Mutations in a minibinder against pyridoxal phosphate homeostasis protein

The target was pyridoxal phosphate homeostasis protein from Eubacteriales.

Target sequence: MTAQIPQNIAQVFQRMEEAKVQAGRTDTVRLIAATKTQSPEIIDLAAQYGVKEVGENRVQELKDKFPAVSSDLKWHFIGQLQVNKVKYILEQVVMIHSLDRIALAQEIEKRAAKAGLVMPVLVQVNIGREMGKGGVAPDEVESFIRQIAPYEHLSVQGLMAVPPAVPESEQARPYFKAMREMLLALRDKQIPHIQMRELSIGMSHDYEVAIQEGATMVRVGSAIFGKRNYLV

Starting binder sequence: HFSGSSEIEKIEKILKKILFKIYKKILDAVNILRQAIKKRLDETNGEGEEGEILSKLFDELQLDIQESLYDDMEVLYEKLKKKIRQ

Here is the predicted structure of the unmutated complex.
Amino acid sequence: MTAQIPQNIAQVFQRMEEAKVQAGRTDTVRLIAATKTQSPEIIDLAAQYGVKEVGENRVQELKDKFPAVSSDLKWHFIGQLQVNKVKYILEQVVMIHSLDRIALAQEIEKRAAKAGLVMPVLVQVNIGREMGKGGVAPDEVESFIRQIAPYEHLSVQGLMAVPPAVPESEQARPYFKAMREMLLALRDKQIPHIQMRELSIGMSHDYEVAIQEGATMVRVGSAIFGKRNYLV
Amino acid sequence: HFSGSSEIEKIEKILKKILFKIYKKILDAVNILRQAIKKRLDETNGEGEEGEILSKLFDELQLDIQESLYDDMEVLYEKLKKKIRQ
């Protein structure tokens, strides 16, 4: 597993570039390495081979790993964020991708104001309308964004989604298209203080399709760090 | 024990679909549980002994669920493909 990480990173970058060429894109697509369960040593190894941005799913793990990783990385929070844990990560992360409720927005606003910072956020959308999944319902996204637009210490910069699980990556394409259309429609409304520039979609299974459909950030874990072998 | 490349490929496709449906149901169940815990944490602001237990449980159930399920399914699928082709 560890011996393959440098080659895996190179392959992910290669496939990202190929997906951009196929879509006629020349803009930057950011790789966010999903580092949940990875040791600080493994994260530093990934940084040696070109990873510049990492994403963590759990506050305690981020809190423990942030001071232990020596590389100069941009840290994102990409998991579901508990309201009572916002205070532990605001000065460490460059972006929270998982904003999906007013209670969370209020806590981020309060804590960012106290710390004298403006927190970049993405609104997570439940694009597949899955009953047990987090995220704002698609028909409620505009209303939610308008409610938080006056928050001076949030910087809403775009959208994030984890679409329904599908057996083949091509089957994720309609969800990614819908997310891009939503991003553009919201941008066209010119909501004050809102920037609809970023689209965080695509993971190890489907990041090439996501890039073809307009992703500006992809969140890749097992394609870099190897598959977790729960069945061994 | 199956033979014939076209027949084997059809069986493998059906197996992948069935396996995927099983993993999807597990994902849905875990997501429902995590949402219930998240709602309780919001209601209690994560305070007290219950809040500490639920907070830890919520984080442990995170599992990176969707990407992990793809990986688990693919590992199991590859093992089953090998048995079919034997």

All structures and effects on binding came from comparing computed models, and none was measured.

The first mutant carried D71Y in binder helix 3, and its predicted affinity was lower than that of the starting design, which served as the template. Asp71 had hydrogen-bonded to target Ser222 and rested against Lys227. Tyrosine kept only the Lys227 contact, suggesting that a short polar group suited this site better than a ring.

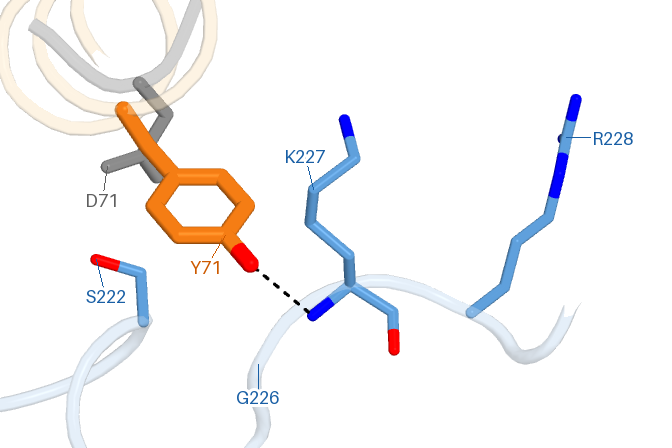
D71Y near target Ser222 and Lys227, with the old side chain in gray, the new one in orange and target residues in blue. The close-ups each come from a single predicted structure, whose polar contacts are dashed; some don't hold up in repeat predictions, and the text doesn't count them.

With Q66L, also in helix 3, modelled binding deteriorated. Gln66 had hydrogen-bonded to target Lys133 and the Pro163 backbone while lying against Ala165. Leucine, which has no polar side-chain atoms, found no stable partner, so the amide probably mattered.

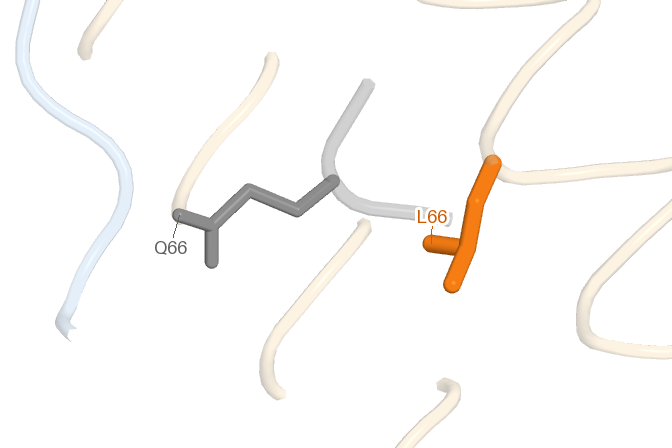
Q66L, with the old binder superimposed on the new pose and no target residue near enough to show.

After D59Y in helix 2, the binder was predicted to bind more loosely. Asp59 had contacted target Arg58, hydrogen-bonded to Gln82 and formed a salt bridge with Lys85. Tyrosine lacks the charge for that bridge, but the mutant could not be placed reliably, leaving the cause uncertain.

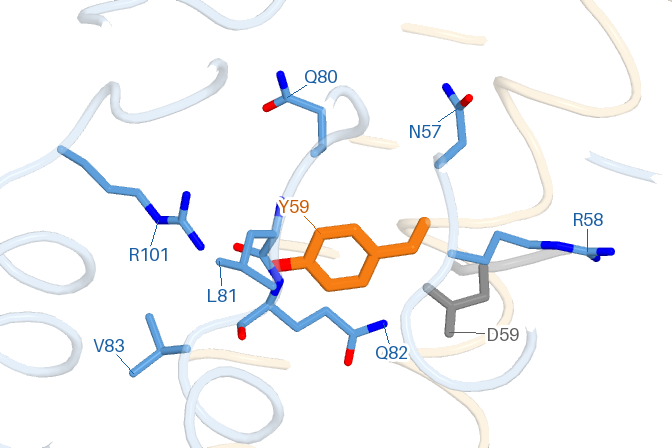
D59Y, superimposed on the earlier pose, near target Arg58, Gln80 and Gln82.

The K38D mutant, altered in helix 1, had a lower predicted affinity than the template. Lys38 had bonded to target Gln80 and Asp100, but also lay against the like-charged Arg101. Aspartate only grazed Gln82 and Arg101, and binder Ser55 and Asp59 lost their hydrogen bonds to target Gln82. It may have been too short to exploit its opposite charge.

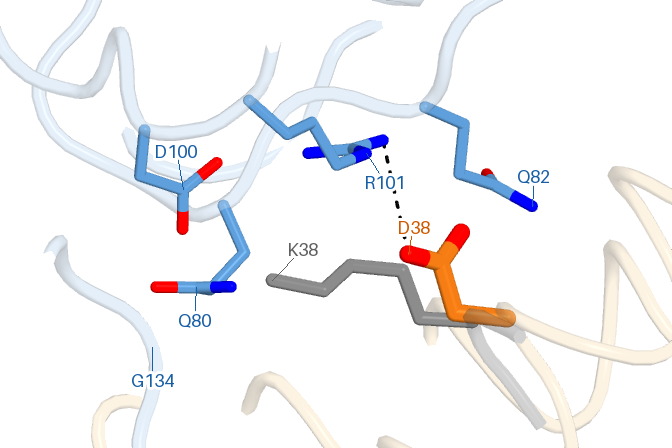
K38D near target Gln80, Asp100 and Arg101.

For K38Q, at the same position, predicted binding improved greatly. Glutamine gave up the bonds to target Gln80 and Asp100 but stayed against Arg101. Binder Arg34 gained a hydrogen bond to target Gln80 and binder Tyr23 reached target Ala165, although Asp59 lost its bonds to the target. Together with K38D, this suggested that the site favored a neutral side chain long enough to touch Arg101 without repelling it. This mutant became the template.

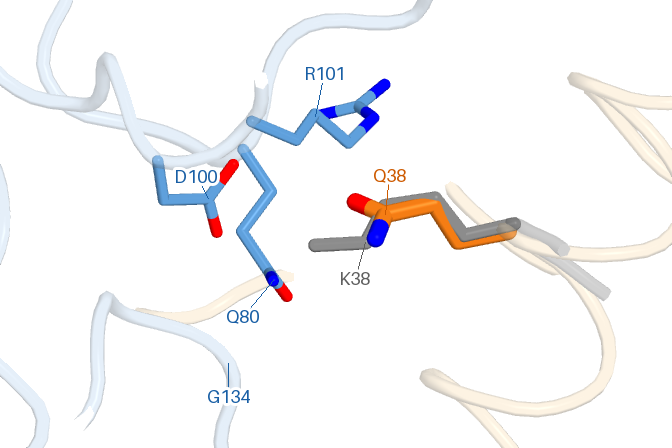
K38Q near target Gln80, Asp100 and Arg101.

After L63S in helix 2, the binder was expected to bind much more loosely. Leu63 had made a hydrophobic contact with target Val162. Serine instead hydrogen-bonded to Asn57, while binder Gln62 lost its hold on target Asn57 and Gly79. The new polar bond apparently could not replace the leucine's nonpolar bulk.

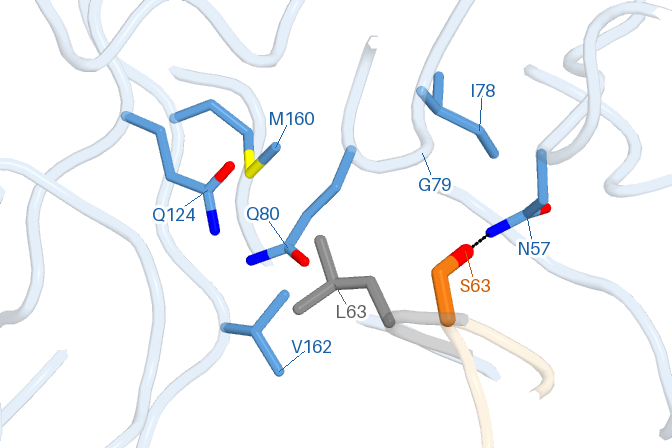
L63S near target Asn57, Gly79 and Val162.

The computed affinity of the D71E mutant fell below the template's. Asp71 in helix 3 now hydrogen-bonded to both target His205 and Ser222. Glutamate kept the Ser222 bond and the Lys227 contact but missed His205. Since the charge was unchanged, the site seemed sensitive to side-chain length.

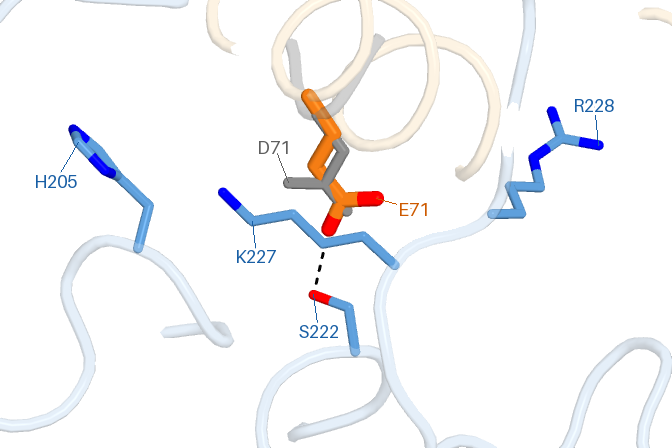
D71E near target His205, Ser222 and Lys227.

With E60D in helix 2, modelled binding deteriorated sharply. Both acids merely brushed target Arg58, so their own contacts did not explain the drop. Nearby, binder Gln62 and Asp64 lost contacts with target Asn57, and binder Leu63 left target Val162. Aspartate favors helices less than glutamate does and may have unsettled this segment.

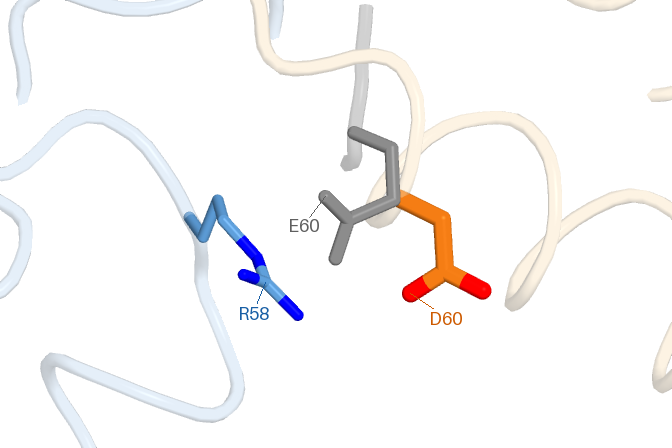
E60D near target Arg58.

After D64F, in the loop between helices 2 and 3, the binder was predicted to bind more tightly. Asp64 had touched target Asn57 and formed a salt bridge with Lys36, whereas phenylalanine made no lasting target contact. Any benefit was therefore probably indirect: binder Leu63, Ile65 and Gln66 gained contacts with target Arg58, Lys36 and Val162, respectively. The mutation joined K38Q in the template.

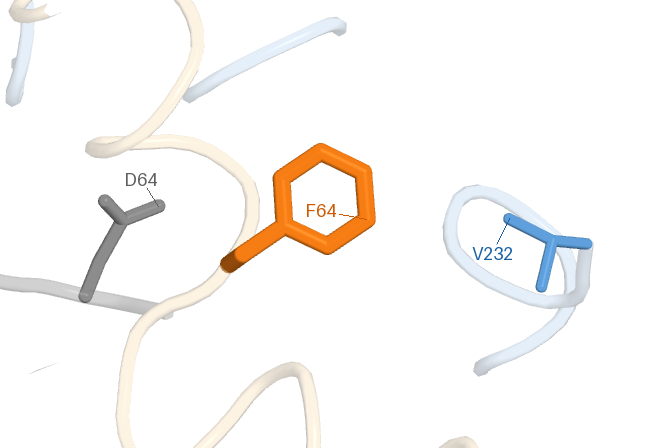
D64F near target Val232, with the old binder superimposed on the new pose.

The K16Y mutant, changed in helix 1, had a far lower predicted affinity than the template. Lys16 had formed a salt bridge with target Glu168, and tyrosine offered only a glancing contact with Pro167. Binder Tyr23 also left target Ala165. In this setting, the ring seemed to gain too little to offset the lost charge pair.

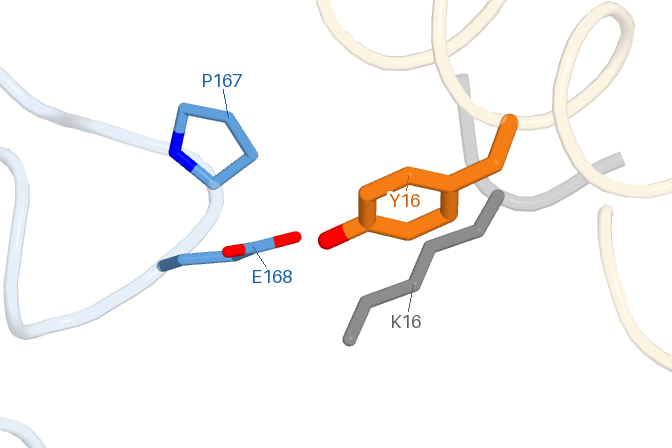
K16Y near target Pro167 and Glu168.

When R34L, E60K and D72S were combined, one in each helix, modelled binding deteriorated markedly. Leu34, like the arginine before it, scarcely reached target Gln80. Lys60 lost glutamate's slight contact with target Arg58, whose charge it shared, and Ser72 lost aspartate's contact with target Tyr230. The binder also shifted on the target, and no single mutation could be held responsible.

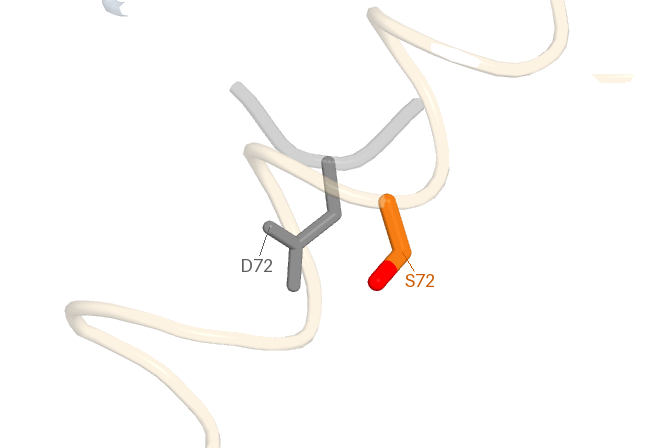
D72S, with the old binder superimposed on the new pose and no target residue within drawing range.

After E74W in helix 3, the binder was expected to bind much more weakly. Glu74 had formed a salt bridge with target Lys227, while tryptophan only skimmed Lys227 and Pro167. Binder Gln62, Ile65 and Gln66 also lost target contacts, so the bulky ring may have disturbed the fit beyond its own site.

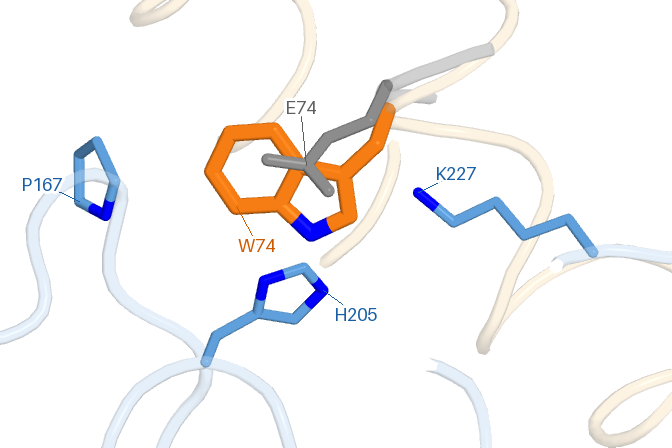
E74W near target Pro167, His205 and Lys227.

The mutant combining N31D, F58G and Q66S fell far below the template in predicted affinity. In helix 1, residue 31 moved from target Gly132 to Lys133. In helix 2, glycine gave up the contacts of Phe58 with target Gln80 and Gln82, retaining only a faint touch on the latter. In helix 3, Ser66 touched target Lys36 but lacked glutamine's contacts with Lys133, Val162, Pro163 and Ala165. Shortening two well-engaged side chains was a plausible cause, though the effects were not separated.

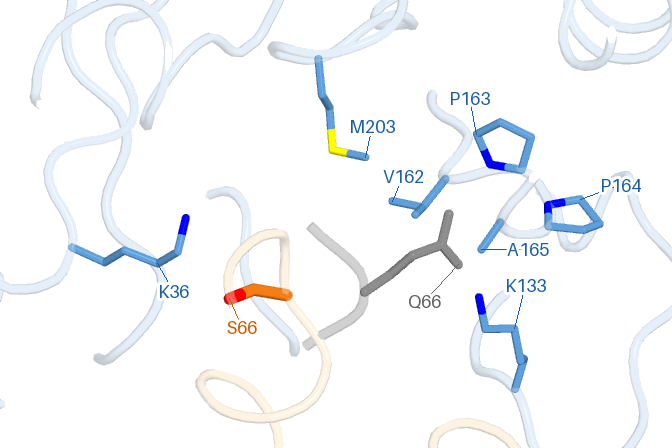
Q66S near target Lys36, Lys133, Pro163 and Ala165.

With K16Y, I65T and S68D together, modelled binding improved. In helix 3, Ser68 had hardly reached target Lys36, whereas aspartate formed a salt bridge with it and lay against Arg228, placing an acid between two basic residues. In the loop, Thr65 touched Lys36 more lightly than isoleucine had. Tyr16 again gave up the bridge to target Glu168, but this time rested on Pro167 and hydrogen-bonded to its backbone. Because K16Y alone had been unfavorable, the gain apparently depended on one or both of the other mutations. All three entered the template.

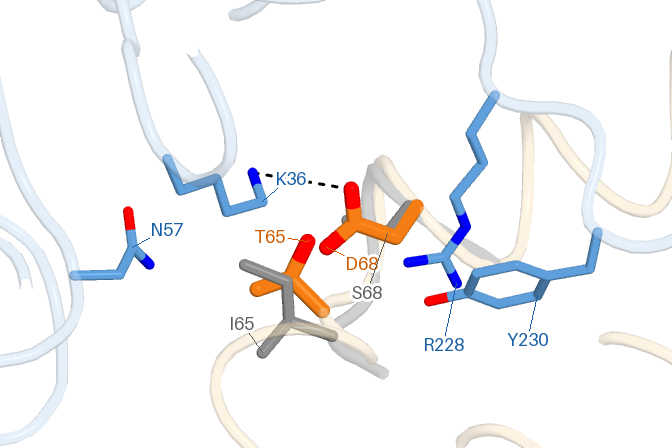
S68D and I65T near target Lys36, Asn57 and Arg228.

After I32S in helix 1, the binder was predicted to bind about as before. Ile32 had made only marginal contact with target Gly132, and Ser32 formed a backbone-to-backbone hydrogen bond with it. Neither side chain appeared to contribute much, and the template was retained.

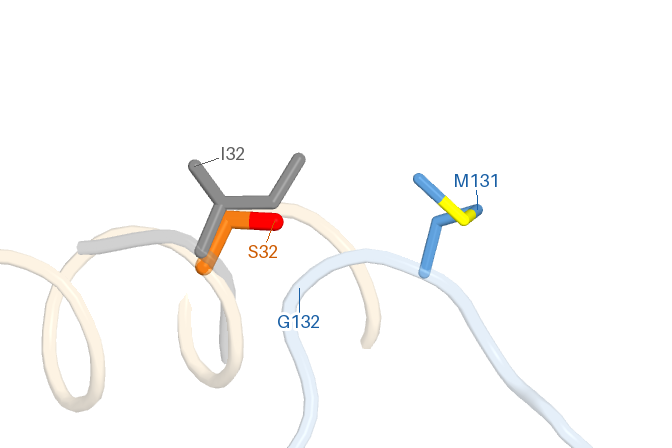
I32S near target Met131 and Gly132.

The predicted affinity of the E74I mutant was about the same as the template's. In helix 3, isoleucine lost the salt bridge to target Lys227 but still lay against that residue, and binder Glu67 lost its hydrogen bonds to target Ser222. The bridge thus seemed dispensable here, suggesting that tryptophan had suffered more from its bulk and poor contact than from lacking a charge. The mutation was not kept.

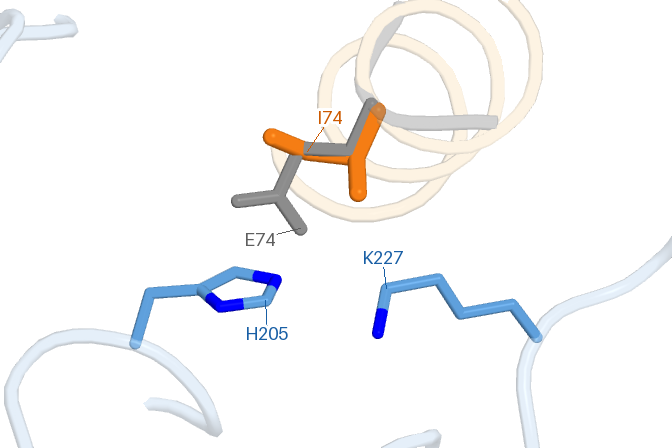
E74I near target His205 and Lys227.

With N45G, in the loop after helix 1, modelled binding held roughly steady. Asparagine and glycine both lay at the fringe of the interface, just touching target Asn84, so there was little to lose. The template was unchanged.

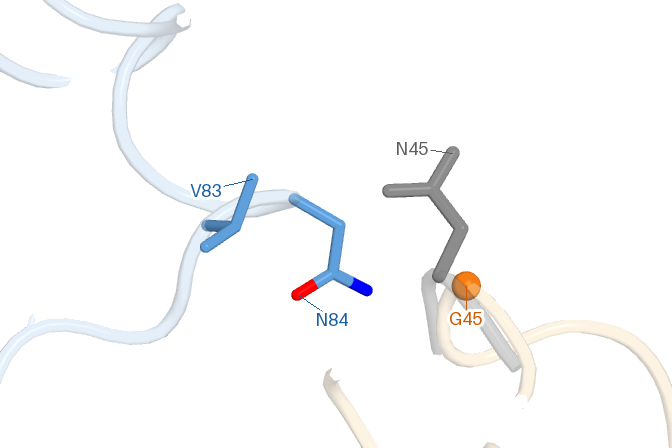
N45G near target Val83 and Asn84.

The best design carried K16Y, K38Q, D64F, I65T and S68D. It had a confidently modelled interface and was predicted to bind far better than the starting design.

Final binder sequence: HFSGSSEIEKIEKILYKILFKIYKKILDAVNILRQAIQKRLDETNGEGEEGEILSKLFDELQLFTQEDLYDDMEVLYEKLKKKIRQ

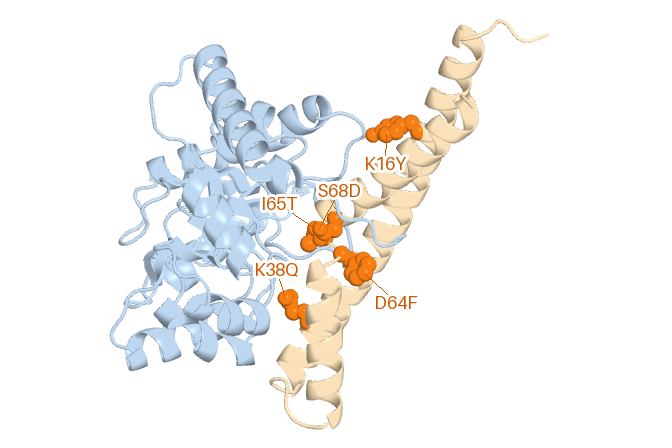
The final complex, with the target in pale blue, the binder in pale orange and the side chains that differ from the start as orange spheres.

Overall, the predictions favored a helix 3 rich in polar and acidic side chains. Binder Gln66 bonded to the target Pro163 backbone, Glu67 to Ser204 and Ser222, Asp68 to Lys36, and Asp71 to His205 and Ser222. Helix 2 supplied nonpolar bulk, with Phe58 against target Gln80 and Gln82 and Leu63 against Lys36, Thr37 and Arg58. In helix 1, neutral Gln38 suited target Arg101, while Tyr16, Phe20 and Tyr23 covered the target loop from Ala165 to Pro167, although Tyr16 was favored only alongside Thr65 and Asp68. Phenylalanine was preferred to aspartate at loop position 64, probably through its effect on neighboring residues.

The predictions argued against lysine or aspartate at binder position 38, aspartate at 60, serine at 63, leucine at 66, longer side chains at 71, tryptophan at 74 and, less certainly, tyrosine at 59. Positions 32 and 45 tolerated smaller residues, and position 74 accepted isoleucine. Across the interface, the models favored side chains matched to their site in length and shape as well as in charge.